How does an antibody grip a surface where charged side chains sit right beside greasy ones? Burying a charge costs its surrounding water, so each one needs a suitable partner while its nonpolar neighbours need cover. That is the problem posed by this site on an HTH araC/xylS-type domain-containing protein from Elizabethkingia. All structures and binding effects here are computed, and none has been measured.

Target: MSKTSGLNKYKLKKGFKQLYGMSMTSYLQNLRMSKAKELLQDTDKTISEIAYELGFSHSQHFHRAFKMTFDTVPSVFKKNDR

Starting antibody Fv: VH: QVQLQQSGPELVRPGASVKMSCKASGYTFTDYSMHWVKQRPGQALEWIGMIFPEDGYTTLNQKFRGKATLNVDKSSNTAYMQLSSLTSEDSAVYYCARLFPIKSYWGQGTTLTVSS VL: DIQMTQSPASLSASVGETVTITCRASENINNYLTWYQQKQGKSPQLLVYNANSLAEGVPSRFSGSGSGTQFSLKINSLQPEDFGGYFCQHLFSYPRTFGGGTKLEVK

This is the structural model for those sequences.
């Protein structure tokens, strides 16, 4: 039985890493976290609004991703805490 | 001023455990991760792991799993590291550090000597 | 895990010379590379963050460059206080691994 869909995902991920030097997952997460930092610094949006806008189903998952990326809580980047 | 004040030097026997501390002041302790770093004499820095005081979340270097245990006491703004099953390879200076965003702050180091 | 390969491991130079230390990451770390200086018996001190930004109080003779996987720290016109240890560290992901270090010694 062919595993064509599994092989296609494998080849896509391998090709992406060869081209960009990092996994697709790492690349996308870094982009989301960079955007999160911009939104925190440049807007009055709440942490929950930012998390939702960036596609997180729960703000708790956003908090963990942010902390793992920046080693600090999102509120440190808030506009009124610049 | 941000300060990280570490506990004093330790002299212990092989097979024992040791717990060292890092007291933070000058910033909101729960807003930043606390990192631990090992350095044997004349050698490179090794990242041991980190703990986030807000929720106690911990990530360790695989090399130190089963060796190091990280904890915090939020009421005293103090981070702790326990090292178990000590051997001579554990003799080193151990630093605590706040590494990100645009500044790093390092403790003065705790010297551990494991002597048979 | 992302490995940091730092070179050279040791370097002898004279006051007034210009030296360059390099770090290579095993994976793309964007610009999340940090340089530290460590004097004998002292804690590390931040020199450069985000690959090319000088920390507060660091003399302009220090400069960082690079992105992706290749990074350099350059020290123009070495001063006596510049001799010691130098380390890179990435802050892209966990573990936050260090390079092997460079000992800069007076010739």
């Amino acid at each position: 039985m062919s595993k064509t869909s599994g092989l296609n995902k494998y080849k896509l991920k391998k090709g992406f890493k060869q081209l960009y030097g990092m996994s697709m997952t790492s690349y996308l997460q870094n982009l989301r976290m960079s955007k999160a930092k911009e939104l925190l610094q440049d807007t009055d949006k709440t942490i929950s609004e930012i998390a939702y806008e960036l596609g997180f189903s729960h703000s708790q998952h956003f908090h963990r991703a942010f902390k793992m990326t920046f080693d600090t809580v999102p509120s440190v980047f808030k506009k009124n805490d610049r | 001023q941000v300060q990280l004040q570490q506990s004093g030097p330790e002299l212990v026997r092989p097979g024992a455990s040791v717990k060292m501390s890092c007291k933070a002041s000058g910033y909101t302790f729960t807003d930043y991760s606390m990192h631990w770093v090992k350095q044997r004499p004349g050698q490179a820095l090794e990242w041991i792991g980190m703990i986030f005081p807000e929720d106690g979340y911990t990530t360790l270097n695989q090399k130190f799993r089963g060796k190091a245990t990280l904890n915090v006491d939020k009421s005293s703004n103090t981070a702790y590291m326990q090292l178990s099953s000590l051997t001579s390879e554990d003799s080193a200076v151990y630093y605590c550090a706040r590494l990100f965003p645009i500044k790093s702050y390092w403790g003065q180091g705790t010297t551990l000597t494991v002597s048979s | 895990d992302i490995q940091m390969t730092q070179s050279p491991a040791s370097l002898s130079a004279s006051v007034g010379e210009t030296v360059t230390i390099t770090c290579r990451a095993s994976e793309n770390i964007n610009n999340y590379l940090t340089w530290y200086q460590q004097k004998q018996g002292k804690s590390p001190q931040l020199l450069v963050y985000n690959a090319n930004s000088l920390a507060e109080g660091v003399p302009s003779r220090f400069s960082g460059s690079g992105s992706g996987t290749q990074f350099s720290l350059k020290i123009n016109s070495l001063q006596p206080e510049d001799f010691g240890g130098y380390f890179c560290q990435h802050l892209f992901s966990y573990p936050r691994t260090f390079g092997g270090g460079t000992k800069l010694e007076v010739k």

Binder residues are marked HC (heavy chain) or LC (light chain) and numbered sequentially along each chain; unmarked residues are the target's. Initially, HC S33, HC H35, LC Y94 and LC R96 surround D71 in a target loop. HC acids pair with helical K67, while the LC reaches toward M22 and N30. Each design builds on the best design so far and is compared with it.

Introducing HC D31L + LC Y32W is predicted to raise binding. The leucine keeps a backbone hydrogen bond to T72 and puts a nonpolar side chain against V73 and V76. The tryptophan trades a hydrogen bond to N30 for packing on T69 and F70. Either could help by covering greasy surface, and both carry forward.

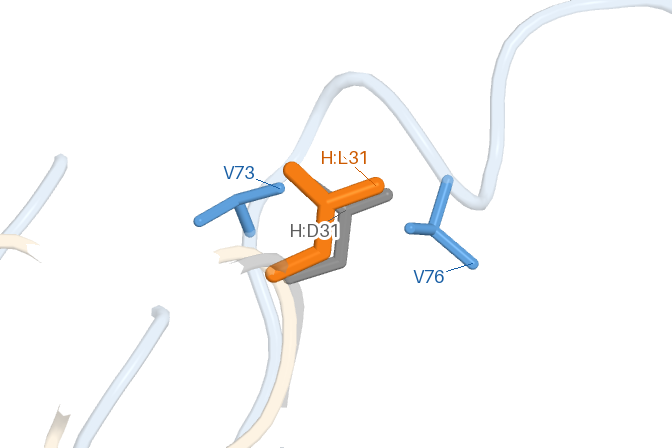
HC D31L beside V73 and V76, with the old side chain gray, the new one orange and target residues blue. Throughout, dashed lines are the polar contacts of just the one model drawn; the text counts only contacts that most of the models share.

Incorporating HC L31Y + HC L99R is expected to leave affinity about the same. The tyrosine covers the same valines as leucine, and the arginine only grazes D71 without forming a salt bridge. Neither is kept.

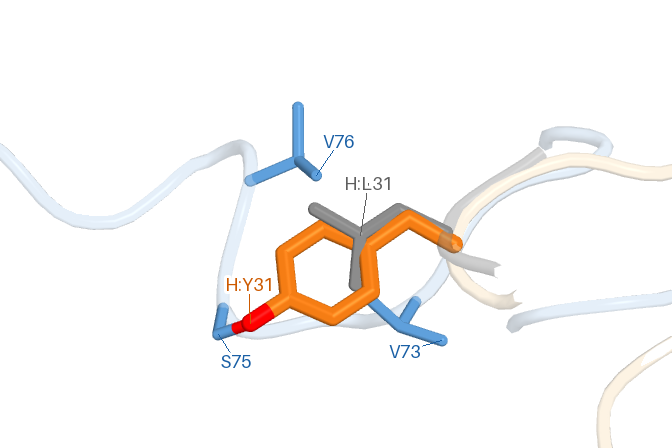
HC L31Y with V73, S75 and V76.

Next comes HC E54S + LC R96H, predicted to be a far looser binder. No reliable pose emerges. HC E54 had paired with K67, while LC R96, in CDR-L3, had paired with D71 and hydrogen-bonded to the backbone of M68 and T69. The shorter, largely neutral replacements probably cannot do those jobs.

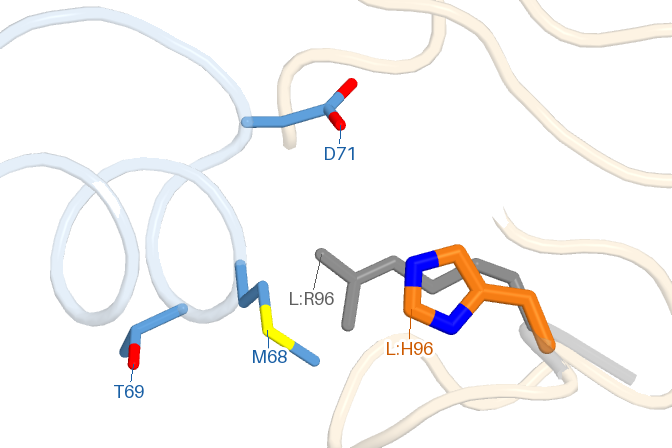
LC R96H with M68, T69 and D71.

Following HC L31K + HC Y32H + LC N28W, the binder should bind about as tightly, by prediction. The lysine loses V76, and the histidine adds a hydrogen bond to T72. The tryptophan swaps backbone bonds at Y20 and G21 for packing on Y27 and N30. Gains and losses may cancel, and nothing is kept.

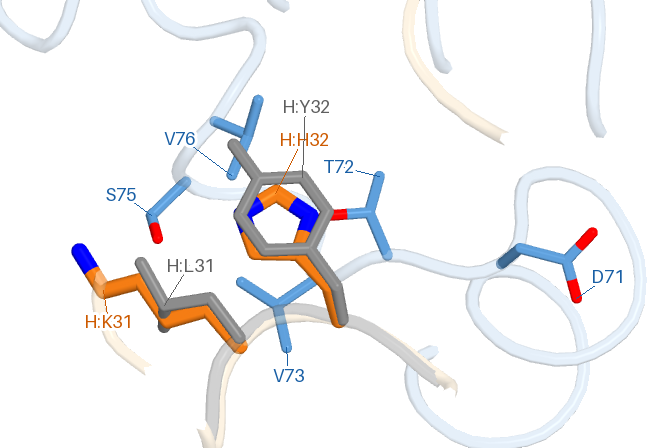
HC L31K + HC Y32H with D71, T72, V73 and V76.

Introducing HC S33T + HC Y57S + LC L91D sharply lowers predicted binding. The threonine loses one hydrogen bond to D71, and the aspartate finds no partner. The serine bonds to K67 but gives up the ring that covered R64 and M68, while the HC E54 salt bridge disappears. Any of these could contribute.

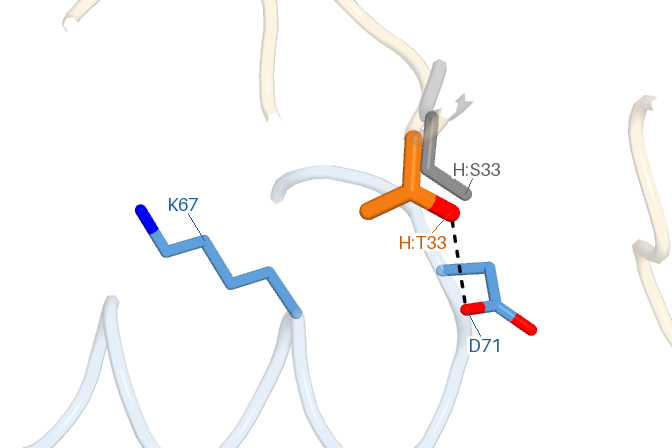
HC S33T with K67 and D71.

Incorporating HC S33T + HC D55G + LC R96K greatly reduces modelled affinity, leaving no dependable pose. Glycine removes a partner for K67. Lysine retains the positive charge at LC 96, but lacks the broad guanidinium group that lets arginine bond to several partners at once.

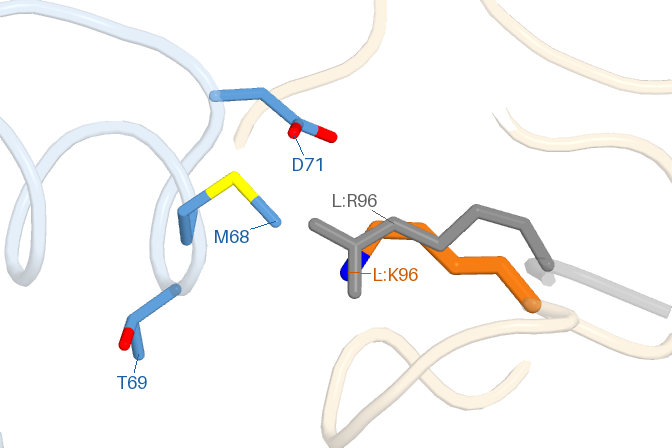
LC R96K with M68, T69 and D71.

With HC Y32E + LC E27N + LC Y94H, the prediction is a much looser binder whose pose is uncertain. LC E27 was only brushing K17 and G21, but HC Y32 had packed on T72 and V76, and LC Y94 had covered M68 and bonded to D71. Losing the tyrosines is the likelier cost.

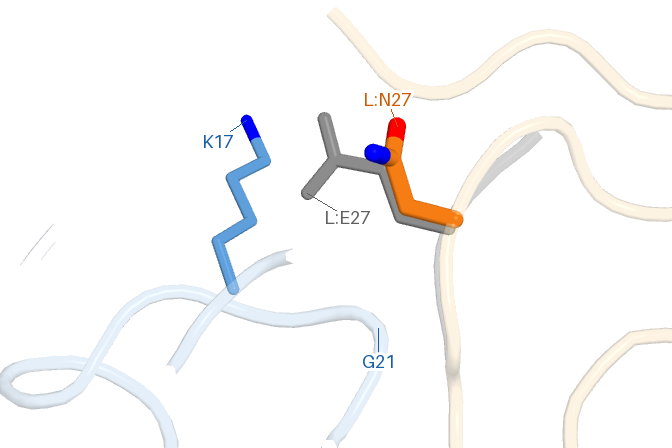
LC E27N, laid onto the earlier design's pose, with K17 and G21.

Following HC F52D + HC F100L + HC P101V, the binder is predicted to bind more tightly. In CDR-H2, a ring that lay against K67, T72 and V73 becomes an acid that forms salt bridges with R64 and K67, a natural match for this basic helix face. In CDR-H3, the leucine packs on D71 and T72 while the valine takes over F70. Contact with V76 is lost, but the combination wins and all three carry forward.

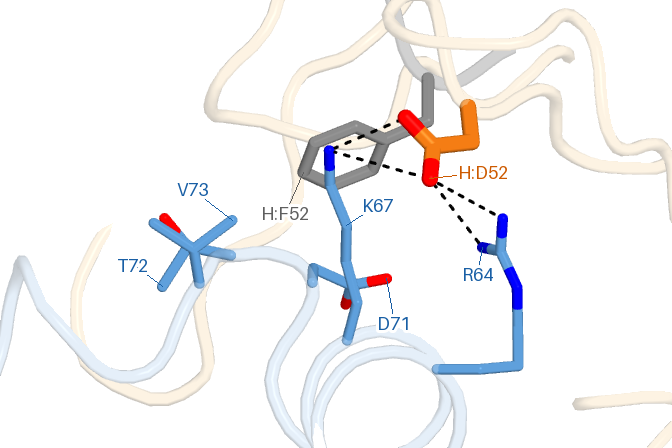
HC F52D with R64, K67, D71, T72 and V73.

Introducing HC L31V + HC M50N + LC R96Q is expected to lower binding steeply, and the pose becomes unreliable. Valine shortens the side chain beside V73, asparagine replaces a greasy partner for M68, and glutamine cannot form a salt bridge to D71. Their separate costs are unknown.

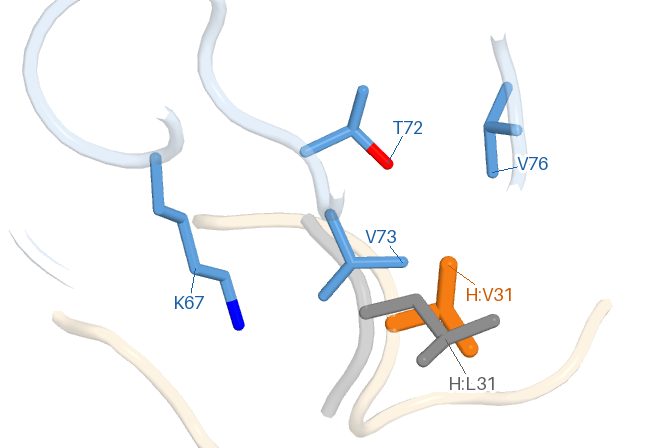
HC L31V with K67, T72, V73 and V76.

Incorporating HC T30S + HC L99F + LC S93G reduces predicted affinity. The mutated positions change little: serine keeps the backbone bond to K67, phenylalanine just skims F70 and D71, and glycine drops a faint touch on S26. The cost may be indirect, since LC F92 loses Y27 and its backbone bond to N30.

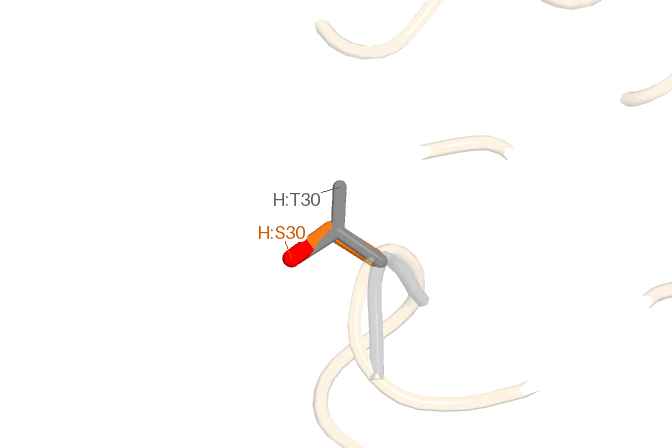
HC T30S, with no target residue close enough to draw.

The design carrying HC T30S + HC D52R is modelled as a far looser binder, with no trustworthy pose. Arginine puts a positive charge where aspartate had paired with R64 and K67. Repulsion is a likely explanation, though the serine is not tested alone.

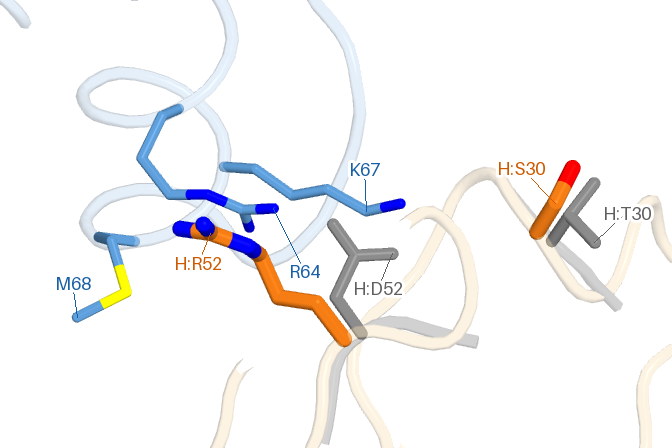
HC D52R + HC T30S, laid onto the earlier design's pose, with R64, K67 and M68.

Following HC L31Y + HC S33G + LC R96K, predicted binding is much weaker and no convincing pose forms. The tyrosine was tolerated earlier, so suspicion falls on the glycine, which removes a side chain beside D71, and on another replacement of the arginine.

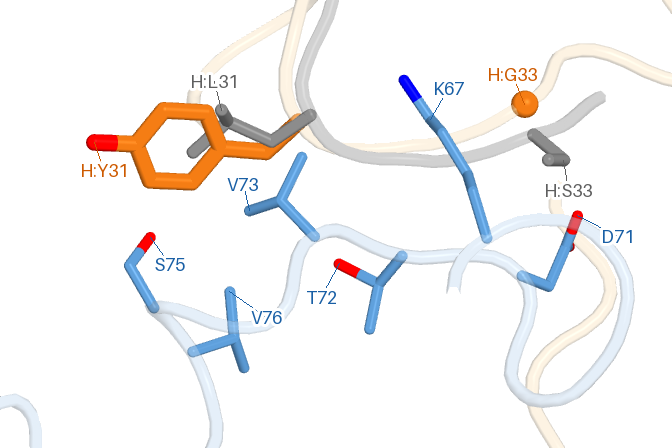
HC L31Y + HC S33G with K67, D71, T72 and V73.

Introducing HC S33K + LC E27D + LC F92W is predicted to lower binding greatly. The lysine keeps the backbone bond to D71 but brings a positive charge against K67, and HC D52 loses R64. The shorter LC acid loses its salt bridge to K17, and the tryptophan trades S26 for packing on N30. The broken charge pairs may outweigh a regained one between HC E54 and K67.

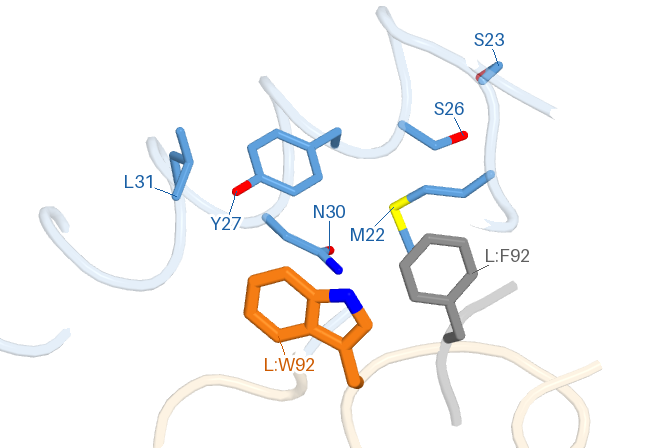
LC F92W with M22, S26, Y27 and N30.

Incorporating HC L31P + HC T59D reduces computed affinity. Proline keeps the contacts with T72 and V73 and adds backbone bonds, so the contacts do not explain the drop. One possibility is the cost of pressing the new aspartate against nonpolar M68.

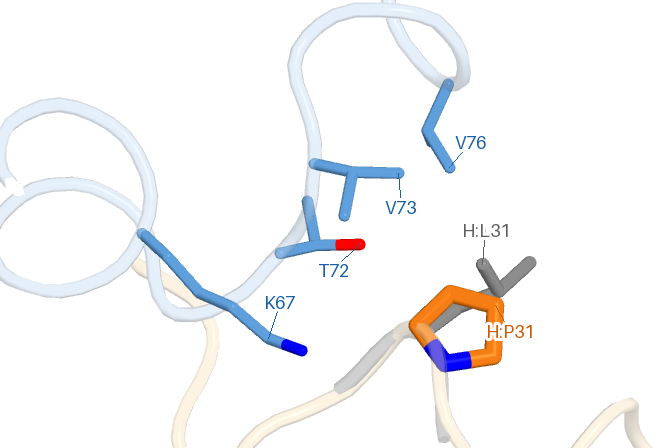
HC L31P with K67, T72, V73 and V76.

For HC T59S + LC F92M, the model gives a looser binder. Serine gives up only a marginal touch on M68. Methionine still reaches M22 and packs on N30, but loses S26, Y27 and the backbone bond to N30, suggesting that phenylalanine fits this patch better.

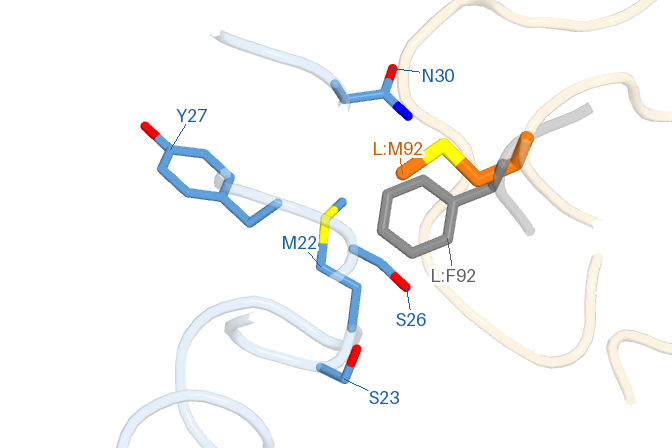
LC F92M with M22, S26, Y27 and N30.

Following HC Y32F + HC S33L + LC S93E, the binder is expected to bind more tightly. Phenylalanine still packs on T72. Leucine keeps the backbone bond to D71 and adds packing on K67, plausibly covering its hydrocarbon stem without adding charge. The glutamate hydrogen-bonds to S26, and HC L99 gains a backbone bond to D71. All three mutations carry forward, even though LC R96 loses its salt bridge.

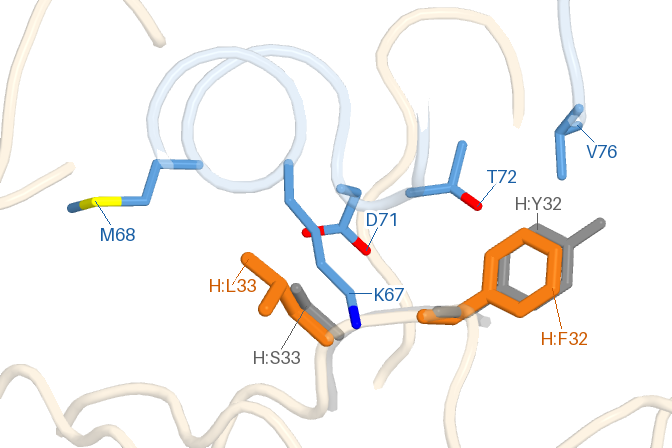
HC Y32F + HC S33L with K67, M68, D71 and T72.

Introducing HC F32D + HC D52Y + HC L100F lowers predicted binding drastically, with no reliable pose. An acid replaces the ring on T72, and the salt bridges from HC 52 to R64 and K67 become impossible. Earlier designs tolerated phenylalanine at HC 100, so the other two are likelier causes.

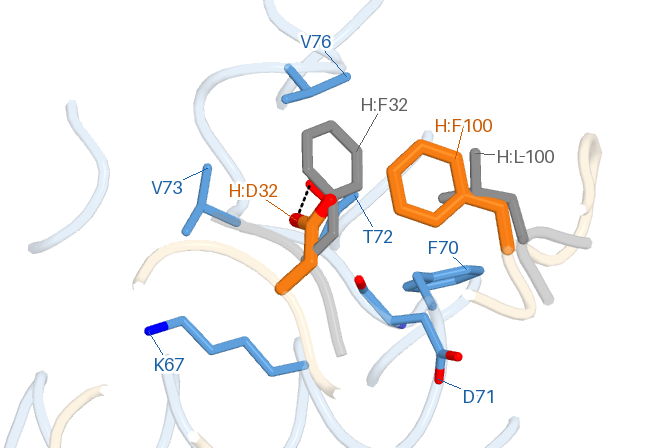
HC F32D + HC L100F with F70, D71, T72 and V76.

Incorporating HC L31Y + HC E54D + LC N30G leaves predicted affinity essentially unchanged. Tyrosine repeats leucine's contacts, and the other two positions hardly reach the target before or after. The LC R96 salt bridge returns without an evident net gain, and the mutations are not kept.

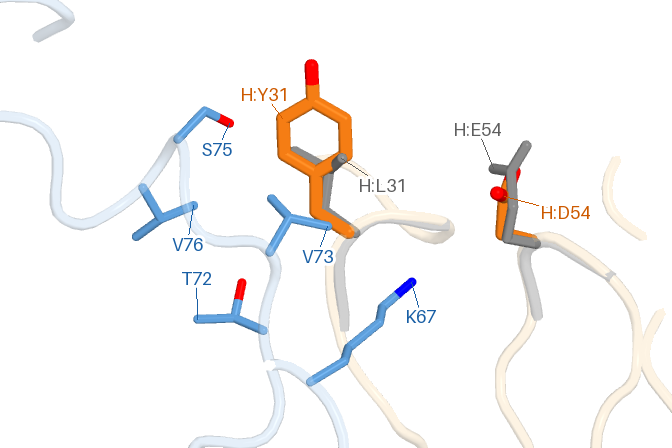
HC L31Y + HC E54D with K67, T72, V73 and V76.

The best design overall carries HC D31L + Y32F + S33L + F52D + F100L + P101V and LC Y32W + S93E. It is predicted to bind far better than the start, with a confidently modelled interface.

Final antibody Fv: VH: QVQLQQSGPELVRPGASVKMSCKASGYTFTLFLMHWVKQRPGQALEWIGMIDPEDGYTTLNQKFRGKATLNVDKSSNTAYMQLSSLTSEDSAVYYCARLLVIKSYWGQGTTLTVSS VL: DIQMTQSPASLSASVGETVTITCRASENINNWLTWYQQKQGKSPQLLVYNANSLAEGVPSRFSGSGSGTQFSLKINSLQPEDFGGYFCQHLFEYPRTFGGGTKLEVK

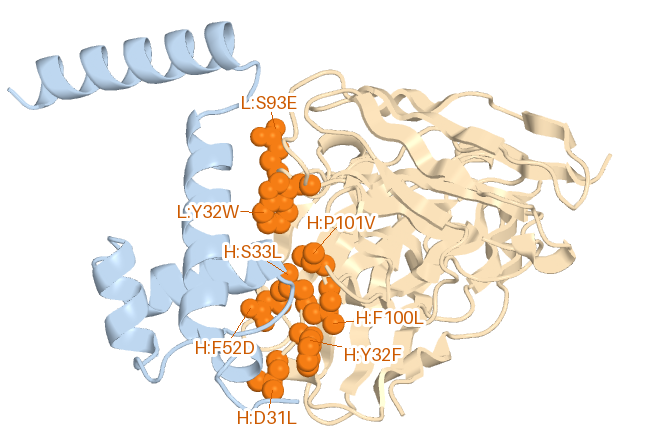
The final complex, with the target pale blue, the binder pale orange and side chains that differ from the start as orange spheres.

Because mutations came in groups, the lessons for single positions are inferences. The predictions favor acids at HC 52 and HC 55 facing the R64 and K67 patch, with HC M50, HC Y57 and LC Y94 covering M68. Around the D71 loop, they favor backbone hydrogen bonds and HC H35, framed by nonpolar side chains: leucine at HC 33 and HC 100, a ring at HC 32, and valine at HC 101 joining LC W32 on F70. HC 31 is more forgiving, tolerating leucine, tyrosine or lysine.

In the light chain, they favor phenylalanine at LC 92 against M22, S26 and Y27, glutamates at LC 27 and LC 93 for K17 and S26, and arginine at LC 96. Every design replacing that arginine fares far worse, and its bonds to the M68 and T69 backbone may matter more than its salt bridge. The predictions argue against positive charge at HC 33 or HC 52, acids at HC 32, and stripping the cover from M68.